# Substitutions in a nanobody against a bacterial Imm27 family immunity protein

The target, an Imm27 family immunity protein: MNIQPDEASIVGTWILQEGKIVSDTACKRIESLVQSELVFVARGKSGWEVLYVDVNDGRYWEQTFPHSEMHGGGPPMLQVIELKDAAHKYELPDR

The starting nanobody, numbered sequentially along its chain: QVQLQESGGGLVQAGGSLRLSCAASGNTSDIIFMGWYRQAPGKEREFVAAIVRFGNTKYADSVKGRFTISRDNAKNTVYLQMNSLKPEDTAVYYCASGDGDYWGQGTQVTVSS

Co-folded model of the target and the binder:
């Protein structure tokens, strides 16, 4: 469950089981991580993108929905983002 | 270009309290989170508590309910109130700023039984 030092992305996938779309284990792991291990920092303007920080190593993580055009928004993705890039995207207090 | 200075460590009896301070100076406007970490002899450094933009906090399970982190934005200072101290809390406590790039020199906390 914990994030490993060499991980830089976690990609959720929706899978088809018995005619229903369900979340895979990566989706569930992302949900658990954002609720318990990562700390919320900011939300993007669209509301779909959320910035978190891992206080154990100082890395910033971004939750996005790369297939947001799908019904229900699609599966989530969690990916490391450099602070420099996050500062522009999330209107952080670097001004 | 951020400097962090811890203070408030010392010797205290089990069950007692201490309040640590971490004063930040330099280019502090870019700090996203500040946190406390500790390292006991022969052990790896471990996370204790952090405070993030808008006041969101996180605590290690071992200190929840006993330690409280807070921030005085006017002073660029973060505090760690440590109550109900146990011998297991004995360690050097380090303050770190948002990116993990900046660390203080550490302050010793010793809890006697």
């Amino acid at each position: 469950m914990n994030i490993q030092p060499d991980e830089a992305s976690i990609v959720g996938t929706w899978i088809l089981q018995e005619g229903k779309i369900v979340s895979d284990t990566a989706c569930k792991r992302i949900e658990s991580l954002v609720q318990s291990e990562l700390v919320f920092v900011a939300r993007g303007k669209s509301g779909w993108e959320v910035l978190y920080v891992d206080v154990n190593d100082g890395r910033y993580w971004e939750q996005t929905f790369p297939h947001s055009e799908m019904h229900g928004g699609g599966p989530p993705m969690l990916q490391v983002i450099e602070l420099k890039d996050a500062a522009h995207k999330y209107e952080l207090p670097d001004r | 270009q951020v400097q962090l200075q811890e203070s408030g460590g010392g010797l205290v009896q089990a069950g007692g309290s201490l309040r640590l301070s971490c004063a930040a100076s330099g280019n502090t406007s870019d700090i996203i989170f500040m946190g406390w970490y500790r390292q006991a002899p022969g052990k790896e450094r471990e996370f204790v508590a952090a405070i993030v933009r808008f006041g969101n906090t996180k605590y290690a399970d071992s200190v929840k309910g006993r330690f409280t982190i807070s921030r005085d934005n006017a002073k660029n200072t973060v505090y760690l109130q440590m109550n109900s101290l146990k011998p297991e809390d004995t360690a050097v406590y380090y303050c770190a700023s948002g990116d993990g790039d900046y660390w203080g020199q550490g302050t010793q906390v010793t809890v006697s039984s």

All structures and binding effects described here are computed predictions, and none has been measured.

## Round 1: Phe54 to Met

Changing the nanobody's Phe54 to Met, in CDR2, is predicted to be neutral. The phenyl ring only grazes the target's Val41, and the flexible methionine does the same. With so little contact at this stage, the two hydrophobic side chains appear interchangeable. The starting sequence remains the working design.

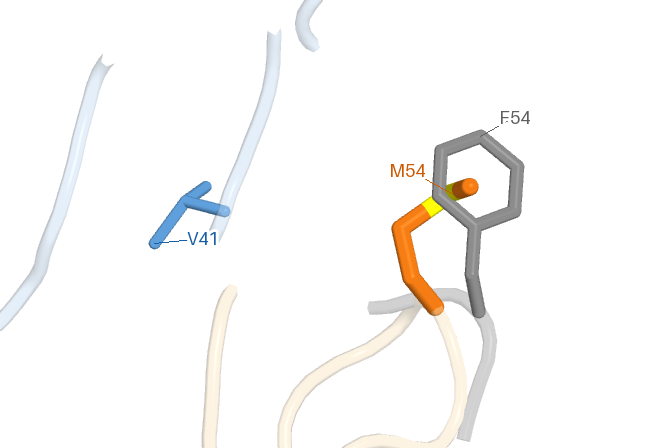
Phe54 to Met beside Val41, with the old side chain in gray, the new one in orange and the target residue in blue. Here and below, any dashes link polar atoms that lie close in one sampled model; the text follows the consensus of the predictions, so the two can differ.

## Round 2: Ile32 to Asn

Ile32 to Asn, in the binder's CDR1, comes out far behind in the prediction. Isoleucine rests against a hydrophobic patch formed by the target's Val41, Tyr60 and Leu92, whereas the asparagine variant cannot be placed reliably on the target. Asparagine is similar in size, but its amide needs water or hydrogen-bond partners, so it is probably costly to bury here. Ile32 stays.

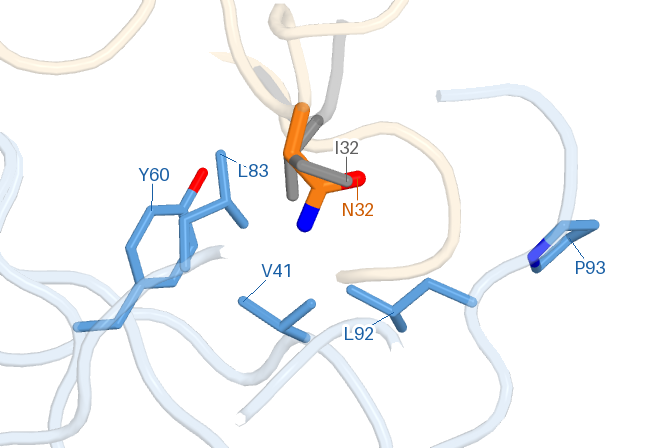
Ile32 to Asn, with the target's Val41, Tyr60, Leu83, Leu92 and Pro93.

## Round 3: Asn56 to Ser

With Asn56 to Ser in CDR2, the nanobody is more likely to bind, by the model. Asparagine only brushes the target's Val39 and Phe40, while the shorter serine forms a hydrogen bond to the backbone of Phe40, in a strand.

Elsewhere, the binder's Phe54 settles against target residues Val41 and Leu92, and its Asp30 meets the target's Arg95. A small polar side chain may let the loop sit closer to the strand. Ser56 joins the working design.

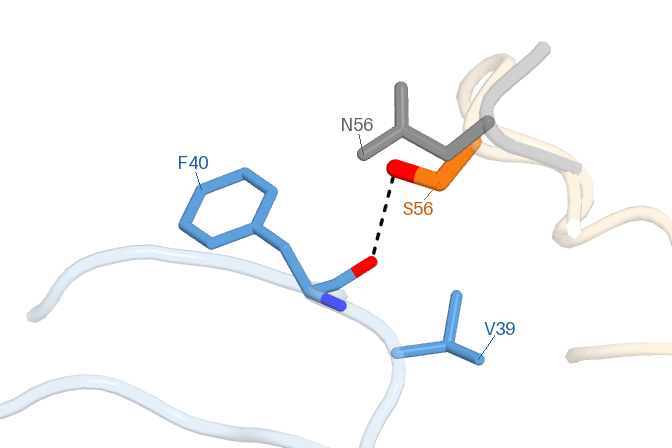
Asn56 to Ser next to the target's Val39 and Phe40.

## Round 4: Phe33 to Asp

The CDR1 substitution Phe33 to Asp is predicted to be strongly deleterious. The binder's phenyl ring covers Val53, Val55 and Gly58 of the target, and with aspartate the model finds no convincing arrangement of the complex. The likely cost is both the loss of a broad nonpolar surface and the arrival of a charge beside valines that cannot compensate for it. The substitution is dropped.

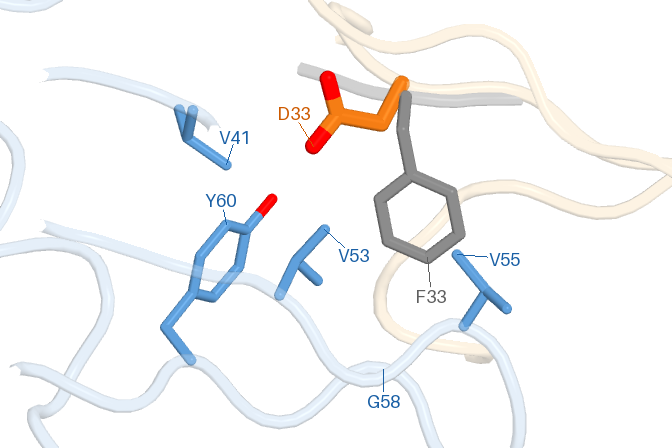
Phe33 to Asp, with the variant laid onto the earlier design's pose near the target's Val53, Val55, Gly58 and Tyr60.

## Round 5: Ser56 to Tyr

The modelled interface deteriorates sharply with Ser56 to Tyr in CDR2. Serine holds a hydrogen bond to the backbone of the target's Phe40, while the tyrosine variant has no dependable bound structure. Tyrosine also carries a hydroxyl, but at the far end of a rigid ring. Since serine also fares better than asparagine, this position seems to reward a small side chain. Ser56 is retained.

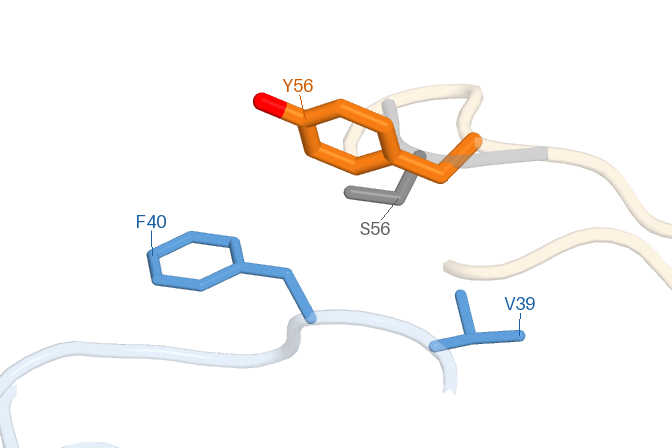
Ser56 to Tyr alongside target residues Val39 and Phe40.

## Round 6: Val52 to Trp

Val52 to Trp, also in CDR2, makes the design much less likely to bind, by the model. The binder's valine nestles against the target's Val39 and Val41. The tryptophan variant's placement is too uncertain to read contacts from, but a plausible explanation is that its double ring is too bulky for a spot that suits valine, even though both are hydrophobic. The working design keeps Val52.

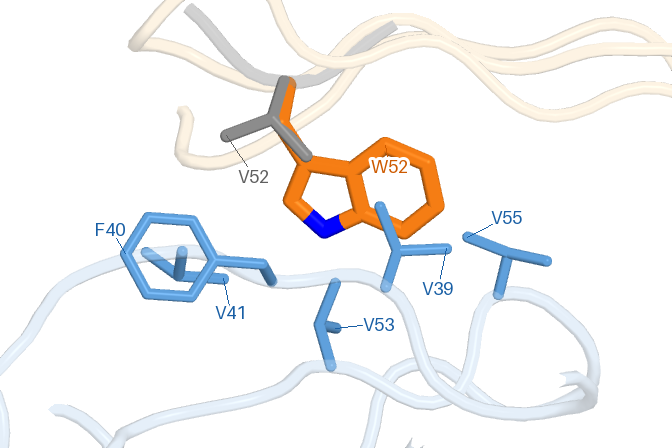
Val52 to Trp, with the variant superimposed on the earlier design's pose by the target's Val39, Phe40, Val41, Val53 and Val55.

## Round 7: Arg53 to Glu

Reversing a CDR2 charge with Arg53 to Glu is predicted to be deleterious. Arginine lies against the target's Pro93, whereas glutamate brings a negative charge close to the target's Asp94. The binder's Ser29 gains a backbone hydrogen bond to the target's Arg95, and its Asp30 loses contact with that residue. Repulsion between the acids probably contributes to the setback, and Arg53 remains.

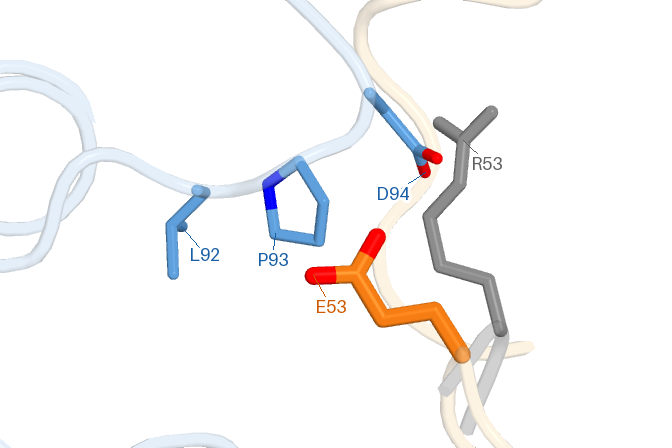
Arg53 to Glu near the target's Leu92, Pro93 and Asp94.

## Round 8: Asp99 to Glu

In CDR3, Asp99 to Glu comes out level in the prediction. The binder's aspartate touches the target's Gly58, while glutamate, with the same charge and an extra methylene, makes no consistent contact. That touch apparently contributes little in this version of the design. With nothing gained, Asp99 stays.

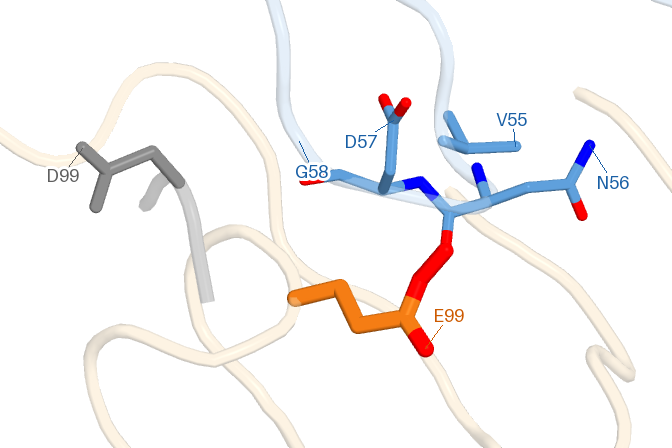
Asp99 to Glu, with the old binder laid onto the new pose beside the target's Val55, Asn56, Asp57 and Gly58.

## Round 9: Ser29 to Arg

Ser29 to Arg, in CDR1, leaves predicted binding about the same. Serine skims the target's Pro93 and Asp94, and arginine merely extends this light contact to Arg95, forming no salt bridge with Asp94. The binder's Arg53 also slips off Pro93. An opposite charge nearby seems not to be enough at this loosely engaged position, and the substitution is not kept.

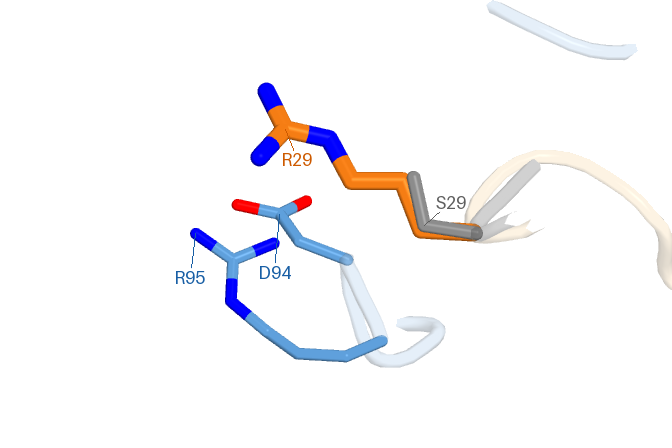
Ser29 to Arg with the target's Asp94 and Arg95.

## Round 10: Lys58 to Ala

Trimming the binder's Lys58 to Ala, in CDR2, puts the design behind in the prediction. Lysine lies along the target's Val39 and Val55 and donates a hydrogen bond to the backbone of its Ser36. Alanine keeps only a faint contact with Val39. Lysine's long hydrocarbon stem and polar tip seem well matched to this mixed surface, so it stays.

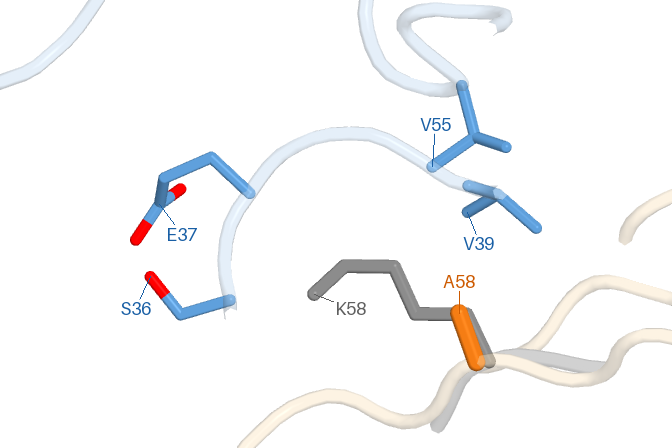
Lys58 to Ala among target residues Ser36, Glu37, Val39 and Val55.

## Round 11: Ile32 to Leu

The model rates the nanobody less likely to bind after Ile32 to Leu in CDR1. Leucine keeps isoleucine's contacts with the target's Tyr60 and Leu92 and adds Leu83. However, the binder's Asp30 and Arg53 lose their respective contacts with the target's Arg95 and Pro93. Moving the side chain's branch point may shift how the neighboring loops sit, although the local contacts alone do not explain the result. Isoleucine is retained.

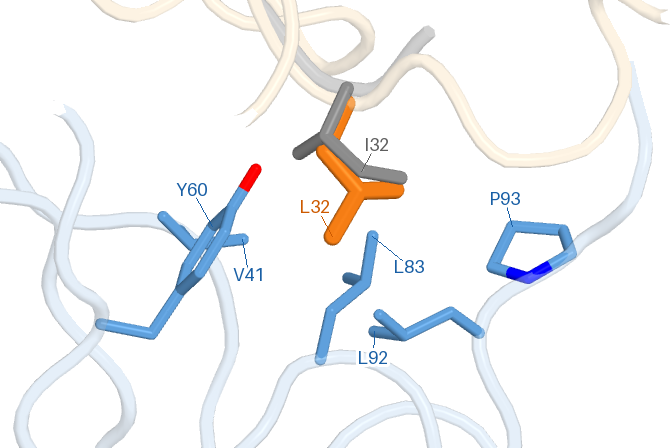
Ile32 to Leu, shown with the target's Val41, Tyr60, Leu83, Leu92 and Pro93.

## Round 12: Ile32 to Asn

Ile32 to Asn, now made in the design carrying Ser56, is again predicted to be strongly deleterious. Isoleucine sits against the target's Tyr60 and Leu92, and with asparagine no trustworthy complex emerges. The improvement in CDR2 apparently cannot make up for a small polar group at this hydrophobic CDR1 contact. The working design is unchanged.

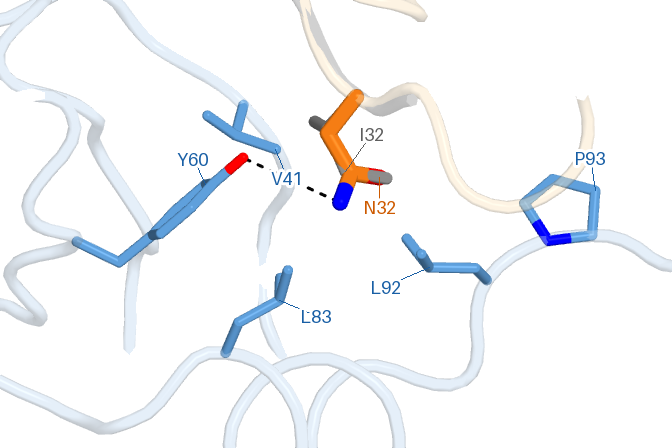
Ile32 to Asn beside target residues Val41, Tyr60, Leu83, Leu92 and Pro93.

## Round 13: Phe33 to Trp

Enlarging the CDR1 ring with Phe33 to Trp is predicted to be beneficial. Tryptophan preserves the packing against the target's Val53 and Val55, gives up Gly58 and adds a hydrogen bond to Tyr60. Unlike aspartate, it offers a polar group while keeping a broad aromatic face, which may explain the gain.

There are apparent costs: the binder's Ile32 leaves Tyr60, its Asp99 leaves Gly58, and its Asp30 comes near the like-charged Asp94 of the target. Even so, Trp33 enters the working design.

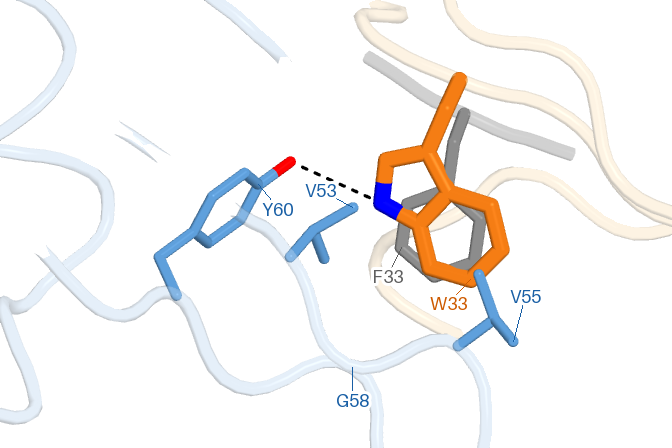
Phe33 to Trp with the target's Val53, Val55, Gly58 and Tyr60.

## Round 14: Gly100 to Leu

The modelled interface improves with Gly100 to Leu in CDR3. Glycine has no lasting contact with the target, while leucine leans on the target loop at Asp57 and Gly58. The binder's neighboring Asp99 now fits against the target's Gly58 and Tyr60, and its Lys58 reaches the target's Glu37.

The binder's Asp30 is no longer close to Asp94, although its Ala50 and Arg53 lose their contacts with the target's Val55 and Pro93, respectively. Leucine may help both by adding surface and by restraining a flexible loop. It is carried forward.

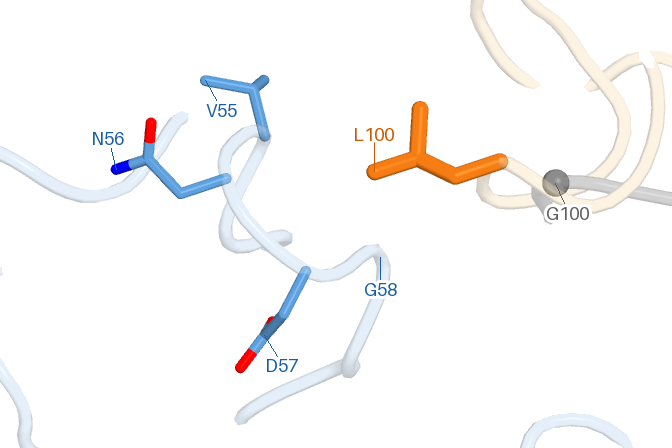
Gly100 to Leu by the target's Val55, Asn56, Asp57 and Gly58.

## Round 15: Ile32 to Tyr

Ile32 to Tyr, in CDR1, comes out neither ahead nor behind in the prediction. Isoleucine at this point contacts the target's Leu92 and Pro93. Tyrosine lies against Leu83 and Leu92 and forms a hydrogen bond to the Pro93 backbone.

The binder's Ala50, Arg53 and Phe54 pick up contacts with the target's Val55, Arg95 and Pro93, respectively. Meanwhile, its Lys58 loses the target's Glu37, and its Asp99 loses both Gly58 and a salt bridge to Arg95. The gains and losses seem to cancel, and Ile32 stays.

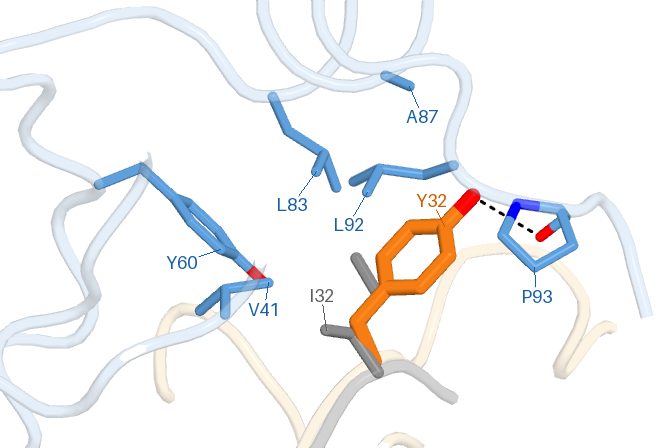
Ile32 to Tyr among the target's Val41, Tyr60, Leu83, Ala87, Leu92 and Pro93.

## Round 16: Asp99 to Phe

With Asp99 to Phe in CDR3, the nanobody is far less likely to bind, by the model. Aspartate touches the target's Gly58 and Tyr60, with a hydrogen bond to Tyr60 and a salt bridge to Arg95. Phenylalanine spreads across the target's Gly58, Arg59, Tyr60 and Leu83 but makes neither polar interaction.

Glutamate is tolerated in round 8, albeit in an earlier design, which suggests that negative charge matters more here than extra packing. Asp99 is kept.

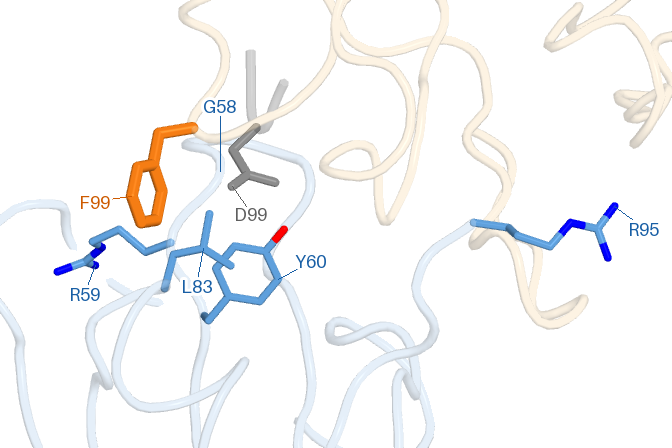
Asp99 to Phe with target residues Gly58, Arg59, Tyr60, Leu83 and Arg95.

## The design with Asn56 to Ser, Phe33 to Trp and Gly100 to Leu

The best design overall carries these three substitutions. It comes out far ahead of the starting nanobody in the prediction, and its interface is modelled with confidence.

Its sequence: QVQLQESGGGLVQAGGSLRLSCAASGNTSDIIWMGWYRQAPGKEREFVAAIVRFGSTKYADSVKGRFTISRDNAKNTVYLQMNSLKPEDTAVYYCASGDLDYWGQGTQVTVSS

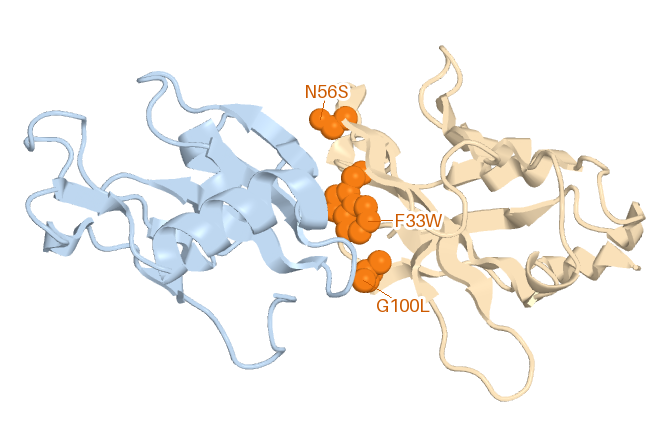
The whole final complex, with the target in pale blue, the binder in pale orange and the substituted side chains Trp33, Ser56 and Leu100 as orange spheres.

## What this target wants from a binder

The predictions favor hydrophobic cover for the target's Val41, Val53, Val55 and Leu92. On the binder, that means a large aromatic at position 33, preferably tryptophan, a compact valine at 52, and isoleucine or tyrosine rather than leucine at 32. Phe54 adds packing, while the framework's Phe47 and Tyr37, neither of them varied, meet Val55 through packing and a backbone hydrogen bond, respectively.

Around this core, the model prefers polar groups with a suitable reach: a short Ser56 for the target's Phe40 backbone and a long Lys58 for its Ser36 backbone. In CDR3, it favors leucine at 100, against the target's Asp57 and Gly58, and an acid at 99. That acid joins the binder's Asp101 and the backbone of Gly98 in engaging the target's Arg95.

The predictions argue against small polar or charged residues at 32 and 33, bulky rings at 52, 56 and 99, shortening Lys58 to alanine, and an acid at 53 near the target's Asp94.